Side-chain replacements in a nanobody against 5-formyltetrahydrofolate cyclo-ligase

The target, 5-formyltetrahydrofolate cyclo-ligase from Bacteroidota: MLKSEARKLYRQKRAAITPREQRIWDDLLLIQFQQLSLPPVRSVFSYAAIENRKEISPDAIIGYLEFSNPGLKIAYPVYDHSIAAMKAVWVNDATFFVVNPQGISEPENGIPAAPGELDIILVPLLCFDKAGYRVGYGKGVYDKFLKNVRPDALKIGLSYFEAVANIEDTNEFDVSLNYCITPHRIYEF

The starting nanobody: DVQLVESGGGSVQAGGSLRLSCAASGKTFSNYVMGWFRQAPGKEREGVAAGDGLTGRTYYADSVKGRFTVSLDNAENTVYLQMNSLKPEDTALYYCAAKESRYSSGSRSGSRWYWGQGTQVTVSS

Here is the predicted structure of the unmutated complex.
């Protein structure tokens, strides 16, 4: 399956999810994530889900990580137009979020987080394959960012749908996941 | 202004049971995660069990699943921990804790945990 074909198919499948299915699957995703055996975690890079696109909200998983790791530091992405790249920003109880022109909620006043400080990266996706490669909305923003994280940082995807067999047009710049969690199982790559 | 007061700690033989209670005051805690953490000597504080008062979701450490049950009474601002089949490894200082639920309005930023004073649980073999 080509990335372009996968984008078309999985946008359609995502649009067809009912609110009831989404609630059930979100609960199952949390249950599956809790089965994952993790080392001590000091930090997580999350994302602000776009609700009207039926993106998986990582908030329940972040809540679990905060419980499991009471000193957890949390970072969120901010797109920097001056360098055409995503950066990570630490957030705290004084941080407020603003919606950008693309409808994405971003922290306004956070402190820059170096990619090497991140232990877990939650990676948004439309679909993924059995080798751990993903298809996103395009532009390679996450792949560029992931080149700078620690080699032992855990790249974890969340998906309502099971893996496809193969993404045919992967290239040398695509970064594979370490795990992907579905309502029904954990994929390890 | 927030106070968390634990009770129910003590000594028990392995295989026994205890029930911890934590009364919260100073805020309405229906939009909070409330739960229990523990710290044994020489170890880092770890999450034991917690419940999100807004969503009803619960979290458990793997080491306590099937043995411990967390429950919230939003009307009484109280969280309970029922501890069954206790093991010597469960010996620790147990802390009640609360933090704003991530499903609360505007809460994508990290919020701080409020902590109780702790209550000692000792499990002898």
């Amino acid at each position: 399956m080509l990335k372009s074909e996968a984008r078309k198919l999985y946008r359609q499948k995502r649009a067809a999810i009912t609110p009831r299915e989404q609630r059930i699957w979100d609960d199952l995703l949390l249950i599956q994530f809790q089965q994952l055996s993790l080392p001590p975690v000091r930090s997580v890079f999350s994302y602000a889900a776009i609700e009207n696109r039926k993106e998986i909200s990582p908030d329940a998983i972040i809540g679990y990580l905060e419980f499991s790791n009471p000193g957890l530091k949390i970072a969120y992405p901010v797109y920097d137009h001056s360098i055409a790249a995503m950066k990570a920003v630490w957030v705290n109880d004084a941080t407020f979020f603003v919606v950008n022109p693309q409808g994405i909620s971003e922290p306004e006043n956070g402190i820059p987080a170096a990619p090497g400080e991140l232990d877990i990266i939650l990676v948004p996706l439309l679909c993924f394959d059995k080798a751990g490669y993903r298809v996103g909305y395009g532009k390679g923003v996450y792949d560029k960012f992931l080149k700078n994280v620690r080699p032992d940082a855990l790249k974890i995807g969340l998906s309502y749908f099971e893996a496809v067999a193969n993404i045919e047009d992967t290239n040398e710049f695509d970064v594979s996941l370490n795990y992907c969690i579905t309502p029904h199982r954990i994929y390890e790559f | 202004d927030v106070q968390l007061v634990e009770s129910g700690g003590g000594s028990v033989q392995a295989g026994g049971s205890l029930r911890l209670s934590c009364a919260a005051s100073g805020k309405t805690f229906s939009n909070y995660v409330m739960g229990w953490f523990r710290q044994a000597p020489g170890k880092e504080r770890e999450g034991v069990a917690a419940g999100d008062g807004l969503t009803g979701r619960t979290y458990y450490a793997d080491s306590v699943k099937g043995r411990f049950t967390v429950s919230l009474d939003n009307a009484e601002n109280t969280v309970y921990l029922q501890m069954n089949s206790l093991k010597p490894e469960d010996t620790a200082l147990y802390y009640c804790a609360a933090k704003e639920s991530r499903y609360s309005s505007g809460s994508r930023s990290g919020s701080r945990w409020y902590w109780g004073q702790g209550t000692q649980v000792t499990v002898s073999s």

Numbering is sequential along each chain and follows no antibody scheme. Every structure and binding outcome here comes from computation, not measurement.

The site combines a helical face, including target D27, L30 and D59 through F67, with nearby strands and loops around Y76, D93 and F97. The binder's CDR2 lies on the helices, its framework meets target R42, F67 and P70, and its CDR3 spans both regions. Each variant is built on and compared with the baseline, the best design so far.

1. S107Y replaces a CDR3 serine that has no steady target contact. Put simply, the binder is predicted to stick about as before. Y107 lies against target A48, Y76, F97 and S105, but binder R108 leaves target Y76 and binder W115 leaves target P70, so gains and losses may cancel. The baseline stays.

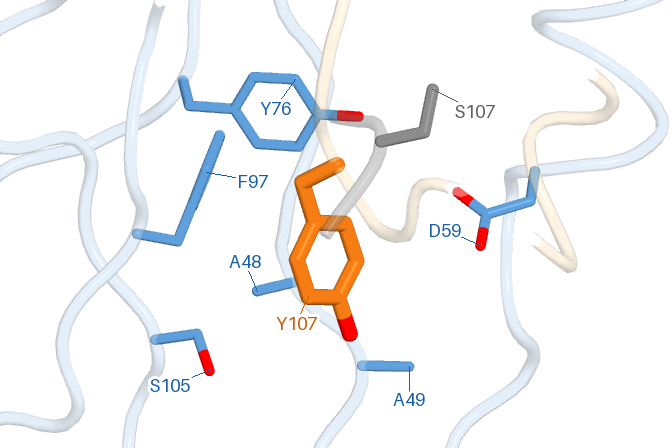
S107Y, with the old binder laid onto the new pose, shows the old side chain in gray, the new in orange, and target A48, A49, D59, Y76, F97 and S105 in blue. These views use one predicted model apiece and draw its polar contacts as dashes; a bond that most other predictions lack is treated as absent in the text.

2. R102M/Y103F/R108Y alters CDR3, where R102 forms a salt bridge with target E66 and a hydrogen bond to Y76, Y103 bonds to the backbone of target A60, and R108 rests on target A48, Y76 and F97. Should the binder carry these replacements, its affinity is expected to fall. The new residues still touch the target, but those polar bonds are gone, a plausible cause. The variant is dropped.

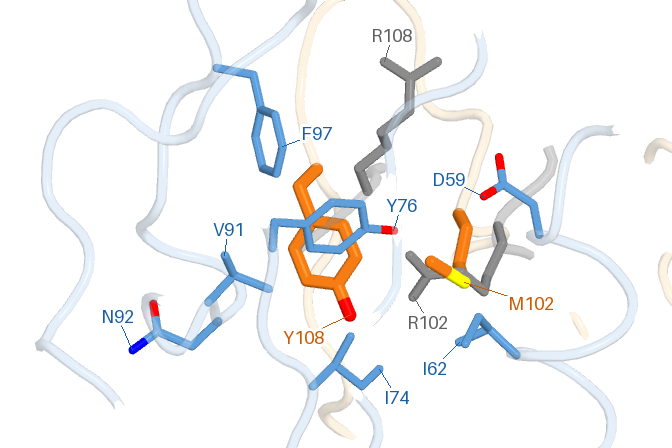
R108Y and R102M are shown with target D59, I62, Y76, V91 and F97.

3. R57A/Y103F/R108A changes two of the same CDR3 residues along with CDR2 R57, which pairs with target D27 and leans on L30. The variant is predicted to bind far less strongly than the baseline and is discarded. A57 only grazes target L30, while A108 meets D93 instead of the aromatic patch. Shortening two arginines probably sacrifices both charge pairing and buried surface.

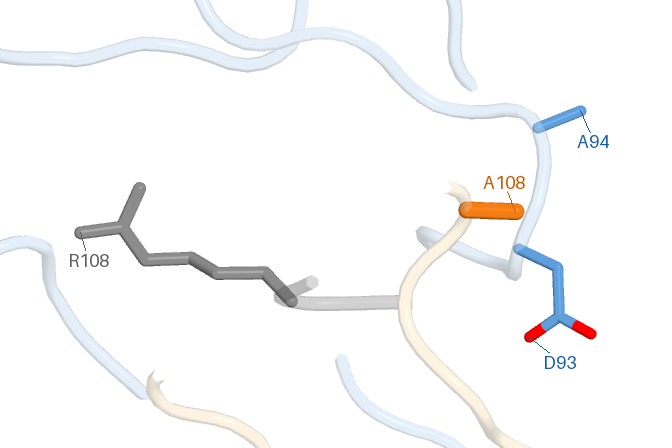
R108A appears beside target D93 and A94, with the old binder laid onto the new pose.

4. R108L/S109R/W113P replaces the arginine on the target's aromatic patch, a serine bonded to the backbone of target N92, and a tryptophan on target P70. The computed call is greatly weakened binding, and the baseline stands. No reliable bound arrangement emerges. Proline may distort CDR3, but there are no contacts to confirm this.

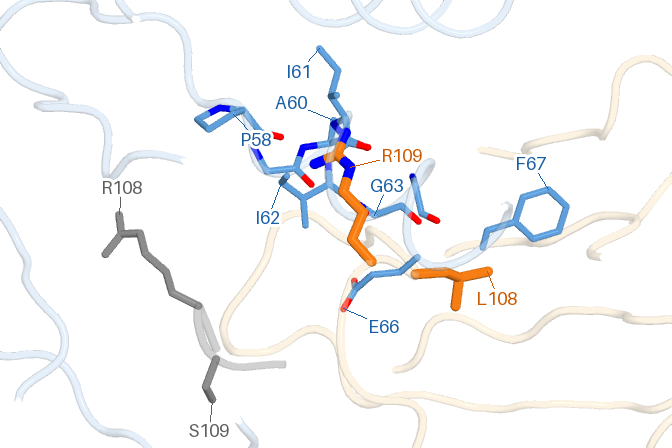
S109R and R108L are laid onto the earlier design's pose beside target P58 through F67.

5. R57Y replaces only the CDR2 arginine that meets target D27 and L30. Predicted binding goes up. Y57 hydrogen-bonds to target D27 and lies across D27, L30 and A60, although binder G110 loses its backbone bond to target D93. A ring that covers the helical surface while keeping a polar link seems to suit this spot better than a salt bridge. R57Y enters the baseline.

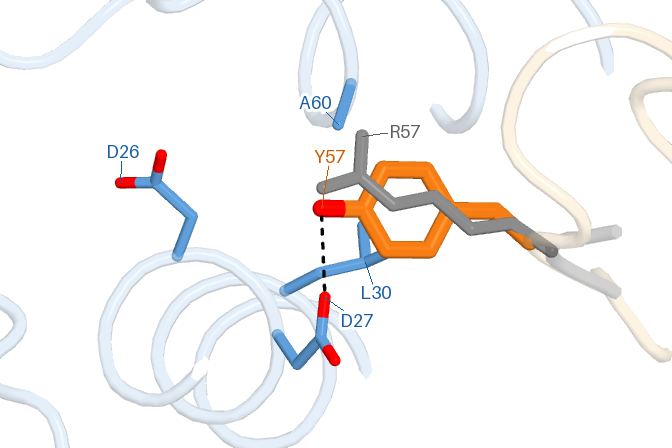
R57Y is shown with target D26, D27, L30 and A60.

6. S109I/G110L/W113Y alters CDR3, where S109 contacts target N92 and D93, G110 skims I74 and V91 through D93, and W113 now just brushes E66 and F67. With these replacements, the modelled binder binds far more loosely, and they are not kept. Its placement is uncertain. Bulky side chains may prevent a turn that serine and glycine allow.

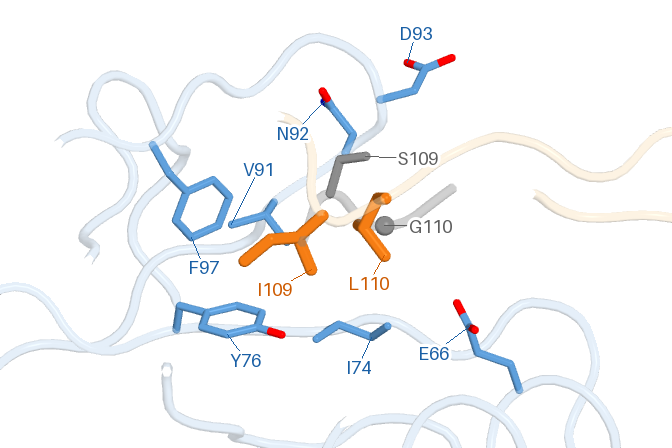
S109I and G110L are shown with target I74, V91, N92 and D93.

7. T55S/S107Y/S109G replaces CDR2 T55 and CDR3 S107, neither in steady contact, and the serine bonded to target N92. Put simply, the binder is predicted to stick more tightly. G109 makes a backbone-to-backbone hydrogen bond with target D93, while Y107 only grazes E66 and S55 stays free. Glycine may let the loop settle closer, though its effect is not isolated. All three are carried forward.

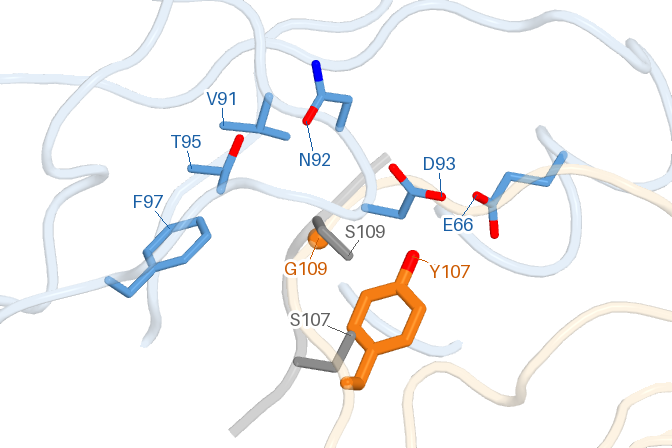
S109G and S107Y are shown with target E66, N92, D93 and F97.

8. A50I enlarges the CDR2 alanine that sits against target F67. Should the binder carry it, its affinity is expected to fall sharply, so alanine stays. No dependable pose is found. The likely reason is that the space beside F67 fits a methyl group but not a branched side chain.

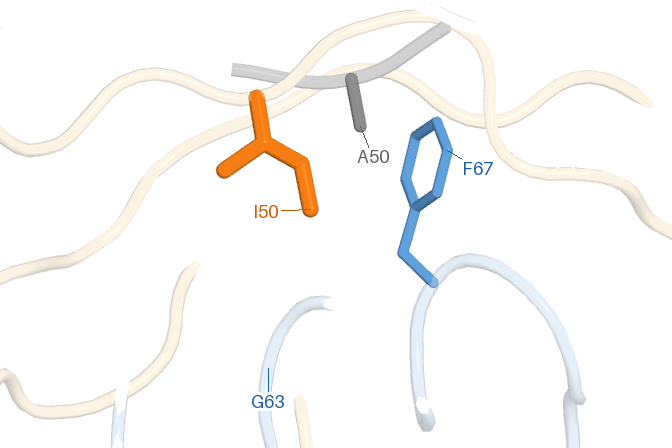
A50I is shown with target G63 and F67.

9. L54A trims a CDR2 leucine with no lasting target contact. The variant is predicted to bind about as strongly as the baseline, which is retained. A54 is also out of contact, and although binder Y103 regains packing against target A60, position 54 appears to contribute little.

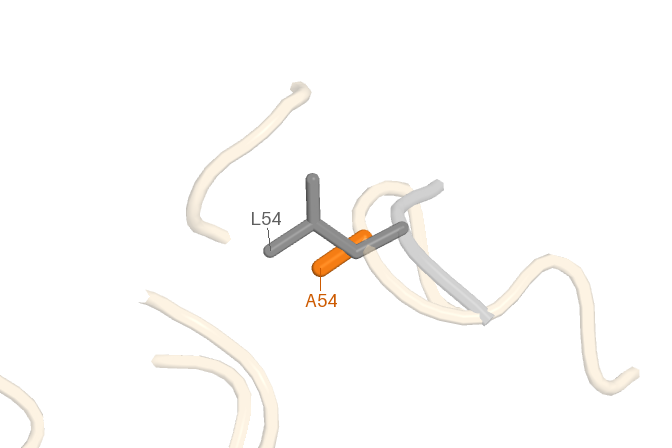
L54A is shown with no target residue close enough to draw.

10. A50H/Y59W/Y107F replaces the alanine on target F67, the CDR2 tyrosine spanning target L30, G63, Y64 and F67, and the CDR3 tyrosine near E66. The computed call is much weaker binding, and the variant is set aside. It cannot be placed with confidence. Crowding around F67 would fit the result for A50I, though the three effects cannot be separated.

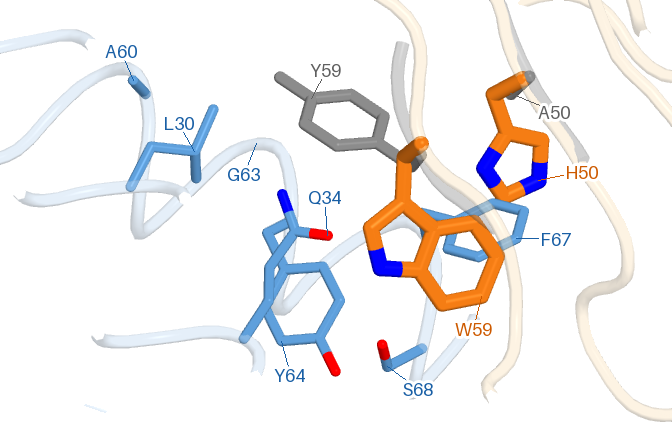
Y59W and A50H are laid onto the earlier design's pose beside target L30, G63, Y64 and F67.

11. A50L/Y57I/R102K changes the alanine on target F67, the tyrosine bonded to D27, and the arginine bridging D59 and E66. Predicted binding goes down steeply, leaving the baseline in place. In a shifted pose, L50 still meets target F67, I57 moves to I31, and K102 scarcely reaches D59. Binder D52 also approaches the like-charged target D27. Bulk at 50, lost salt bridges and repulsion may all contribute.

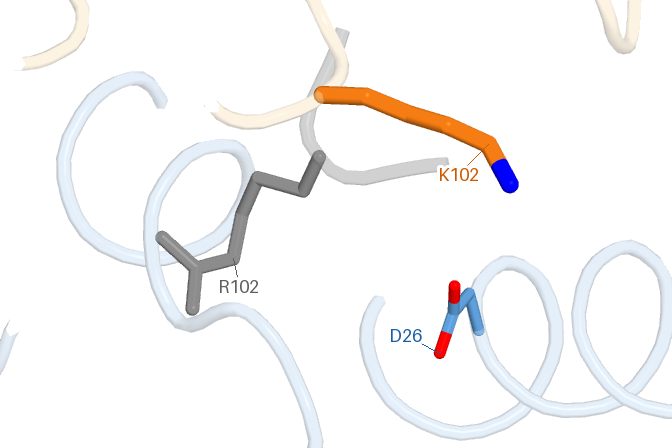
R102K appears with target D26, with the old binder laid onto the new pose.

12. K99R/Y103F/G106D alters CDR3, where K99 pairs with target E66, Y103 contacts D59 and the A60 backbone, and G106 has no steady partner. With these replacements, the modelled binder binds about as before, so the baseline remains. The pose moves: R99 meets target A60, F103 reaches A49, E51 and S57, and D106 stays free. New framework contacts with target F67 and P70 may offset the lost bonds to E66 and D27.

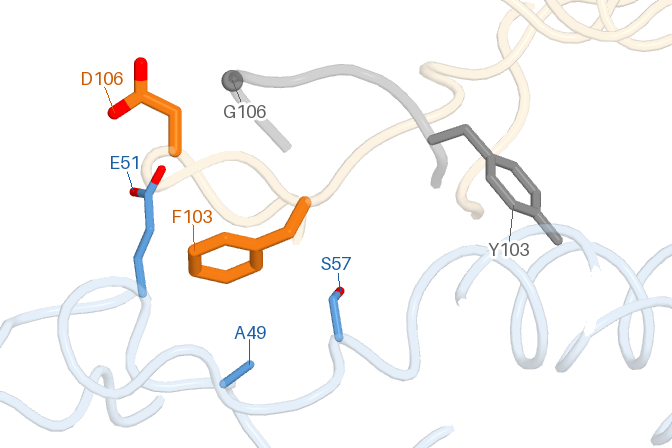
Y103F and G106D appear with target A49, E51 and S57, with the old binder laid onto the new pose.

13. L54V/Y103F/G106D replaces two residues without steady contacts and the tyrosine bonded to target A60. Put simply, the binder is predicted to stick much as it did, and nothing is carried forward. F103 rests on target D59 and A60, while V54 and D106 remain free. The tyrosine's hydroxyl therefore seems dispensable.

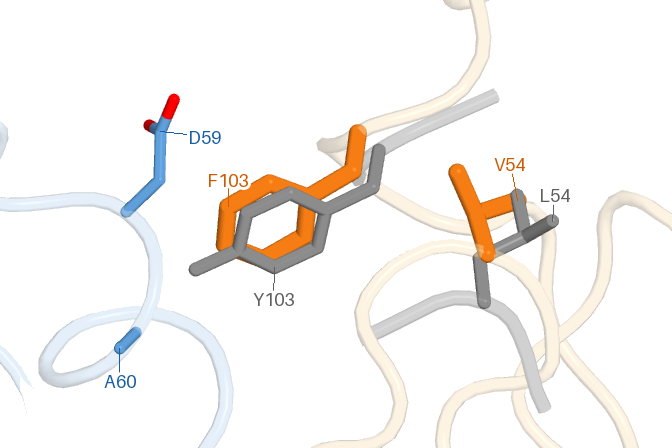
Y103F and L54V are shown with target D59 and A60.

14. Y57F/R108Q/S111F replaces the tyrosine bonded to target D27, an arginine now lying on D93 and F96, and a CDR3 serine that brushes E66 and D93. Should the binder carry all three, its affinity is expected to rise, and they join the baseline. The pose shifts. F111 covers target I74, V91, N92 and D93, and its backbone bonds to D93. F57 lies on target D27, L30 and I31, Q108 grazes F97, and binder Y107 gains target A48. Burying the nonpolar I74 and V91 plausibly helps, but this variant alone cannot assign credit.

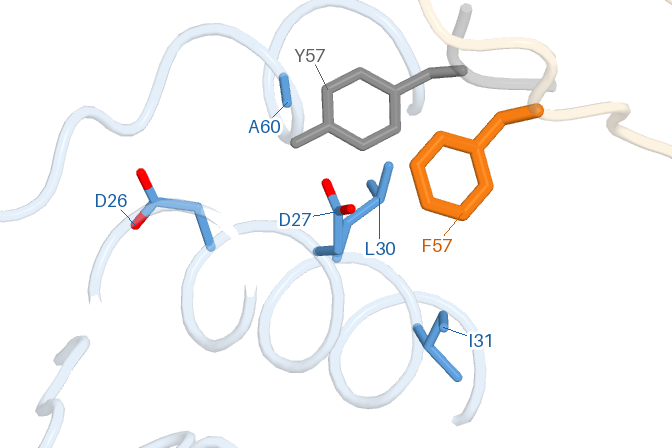
Y57F is shown with target D26, D27, L30, I31 and A60.

15. G110S/F111I/W113Y replaces a glycine whose backbone bonds to target D93, the ring on I74 and V91, and the tryptophan near E66 and F67. The variant is predicted to bind far less strongly than the baseline and is dropped. Without a trustworthy pose, the cause is open; altered loop shape and loss of the ring are both candidates.

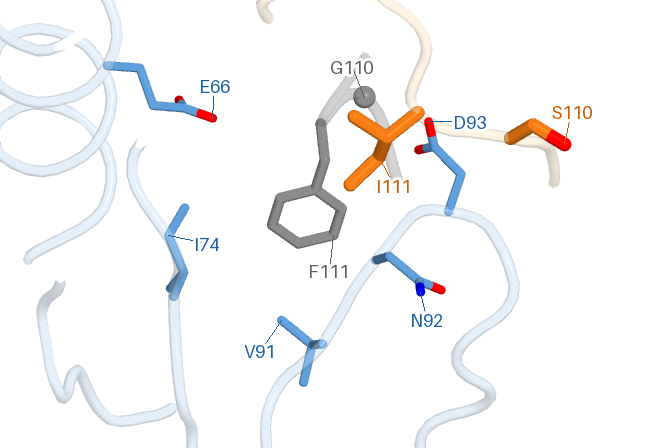
F111I and G110S are laid onto the earlier design's pose beside target E66, I74, V91, N92 and D93.

16. F57Y/G106D/F111S changes the ring on target D27, L30 and I31, a glycine skimming D59, and the ring on I74 and V91. The computed call is weakened binding, so the baseline holds. Y57 recovers its hydrogen bond to target D27, D106 has no steady partner, and S111 only brushes E66 and D93. Uncovering the nonpolar patch probably outweighs the recovered bond.

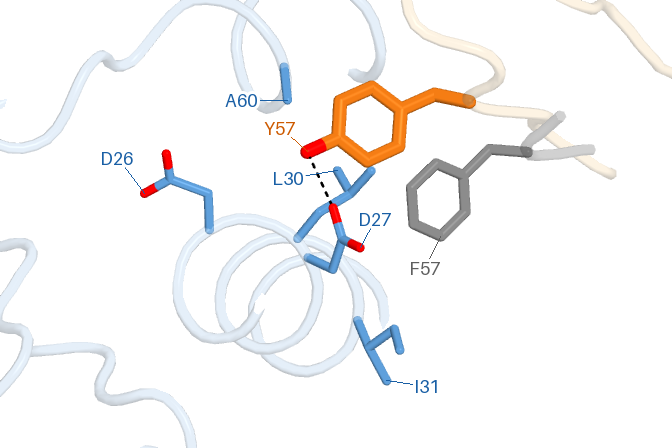
F57Y is shown with target D26, D27, L30, I31 and A60.

17. F111S alone removes the ring covering target I74, V91, N92 and D93. Predicted binding goes down sharply, and F111 stays. S111 makes only glancing contact, the pose shifts, and binder F57, Y59 and Y107 lose target I31, Q34 and A48, respectively. F111 thus appears to anchor the whole arrangement. The smaller loss in variant 16 suggests that Y57 or D106 partly compensates when this ring is absent.

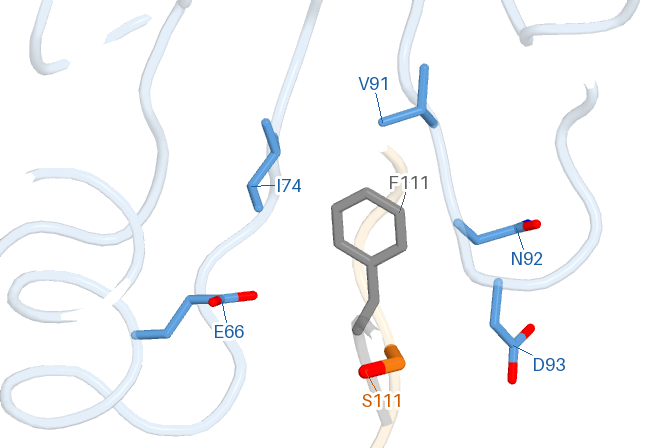
F111S is shown with target E66, I74, V91, N92 and D93.

The best design is variant 14, which carries T55S/R57F/S107Y/R108Q/S109G/S111F relative to the start. It is predicted to bind far better than the starting nanobody, with a confidently modelled interface.

Its sequence: DVQLVESGGGSVQAGGSLRLSCAASGKTFSNYVMGWFRQAPGKEREGVAAGDGLSGFTYYADSVKGRFTVSLDNAENTVYLQMNSLKPEDTALYYCAAKESRYSSGYQGGFRWYWGQGTQVTVSS

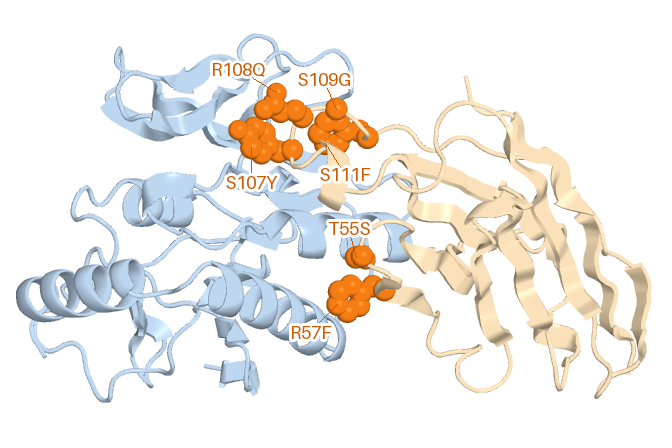
The whole final complex shows the target in pale blue, the binder in pale orange, and side chains that differ from the start as orange spheres.

The predictions favor aromatic side chains on both regions of this site. Binder position 111 prefers phenylalanine to serine over target I74 and V91. Position 57 suits a ring over target D27 and L30: tyrosine improves on arginine, and phenylalanine serves in the best design without being shown superior. Binder Y107 finally covers target A48, Y76, F97 and S105, although introducing it alone brings no predicted gain.

Around target F67, the favored arrangement is a small A50 alongside aromatic F37 and Y59. Binder K99 and R102 supply positive charge to target E66, while position 103 accepts tyrosine or phenylalanine. Near target D93, the best design has glycines at 109 and 110 and makes hydrogen bonds through the backbone of residues 110 to 112.

The clearest things to avoid are bulk at binder position 50 and loss of the ring at 111. Replacing R102, G110 or W113, or enlarging residue 109, also accompanies weaker predicted binding, but these changes occur only in combinations, so their individual costs remain uncertain.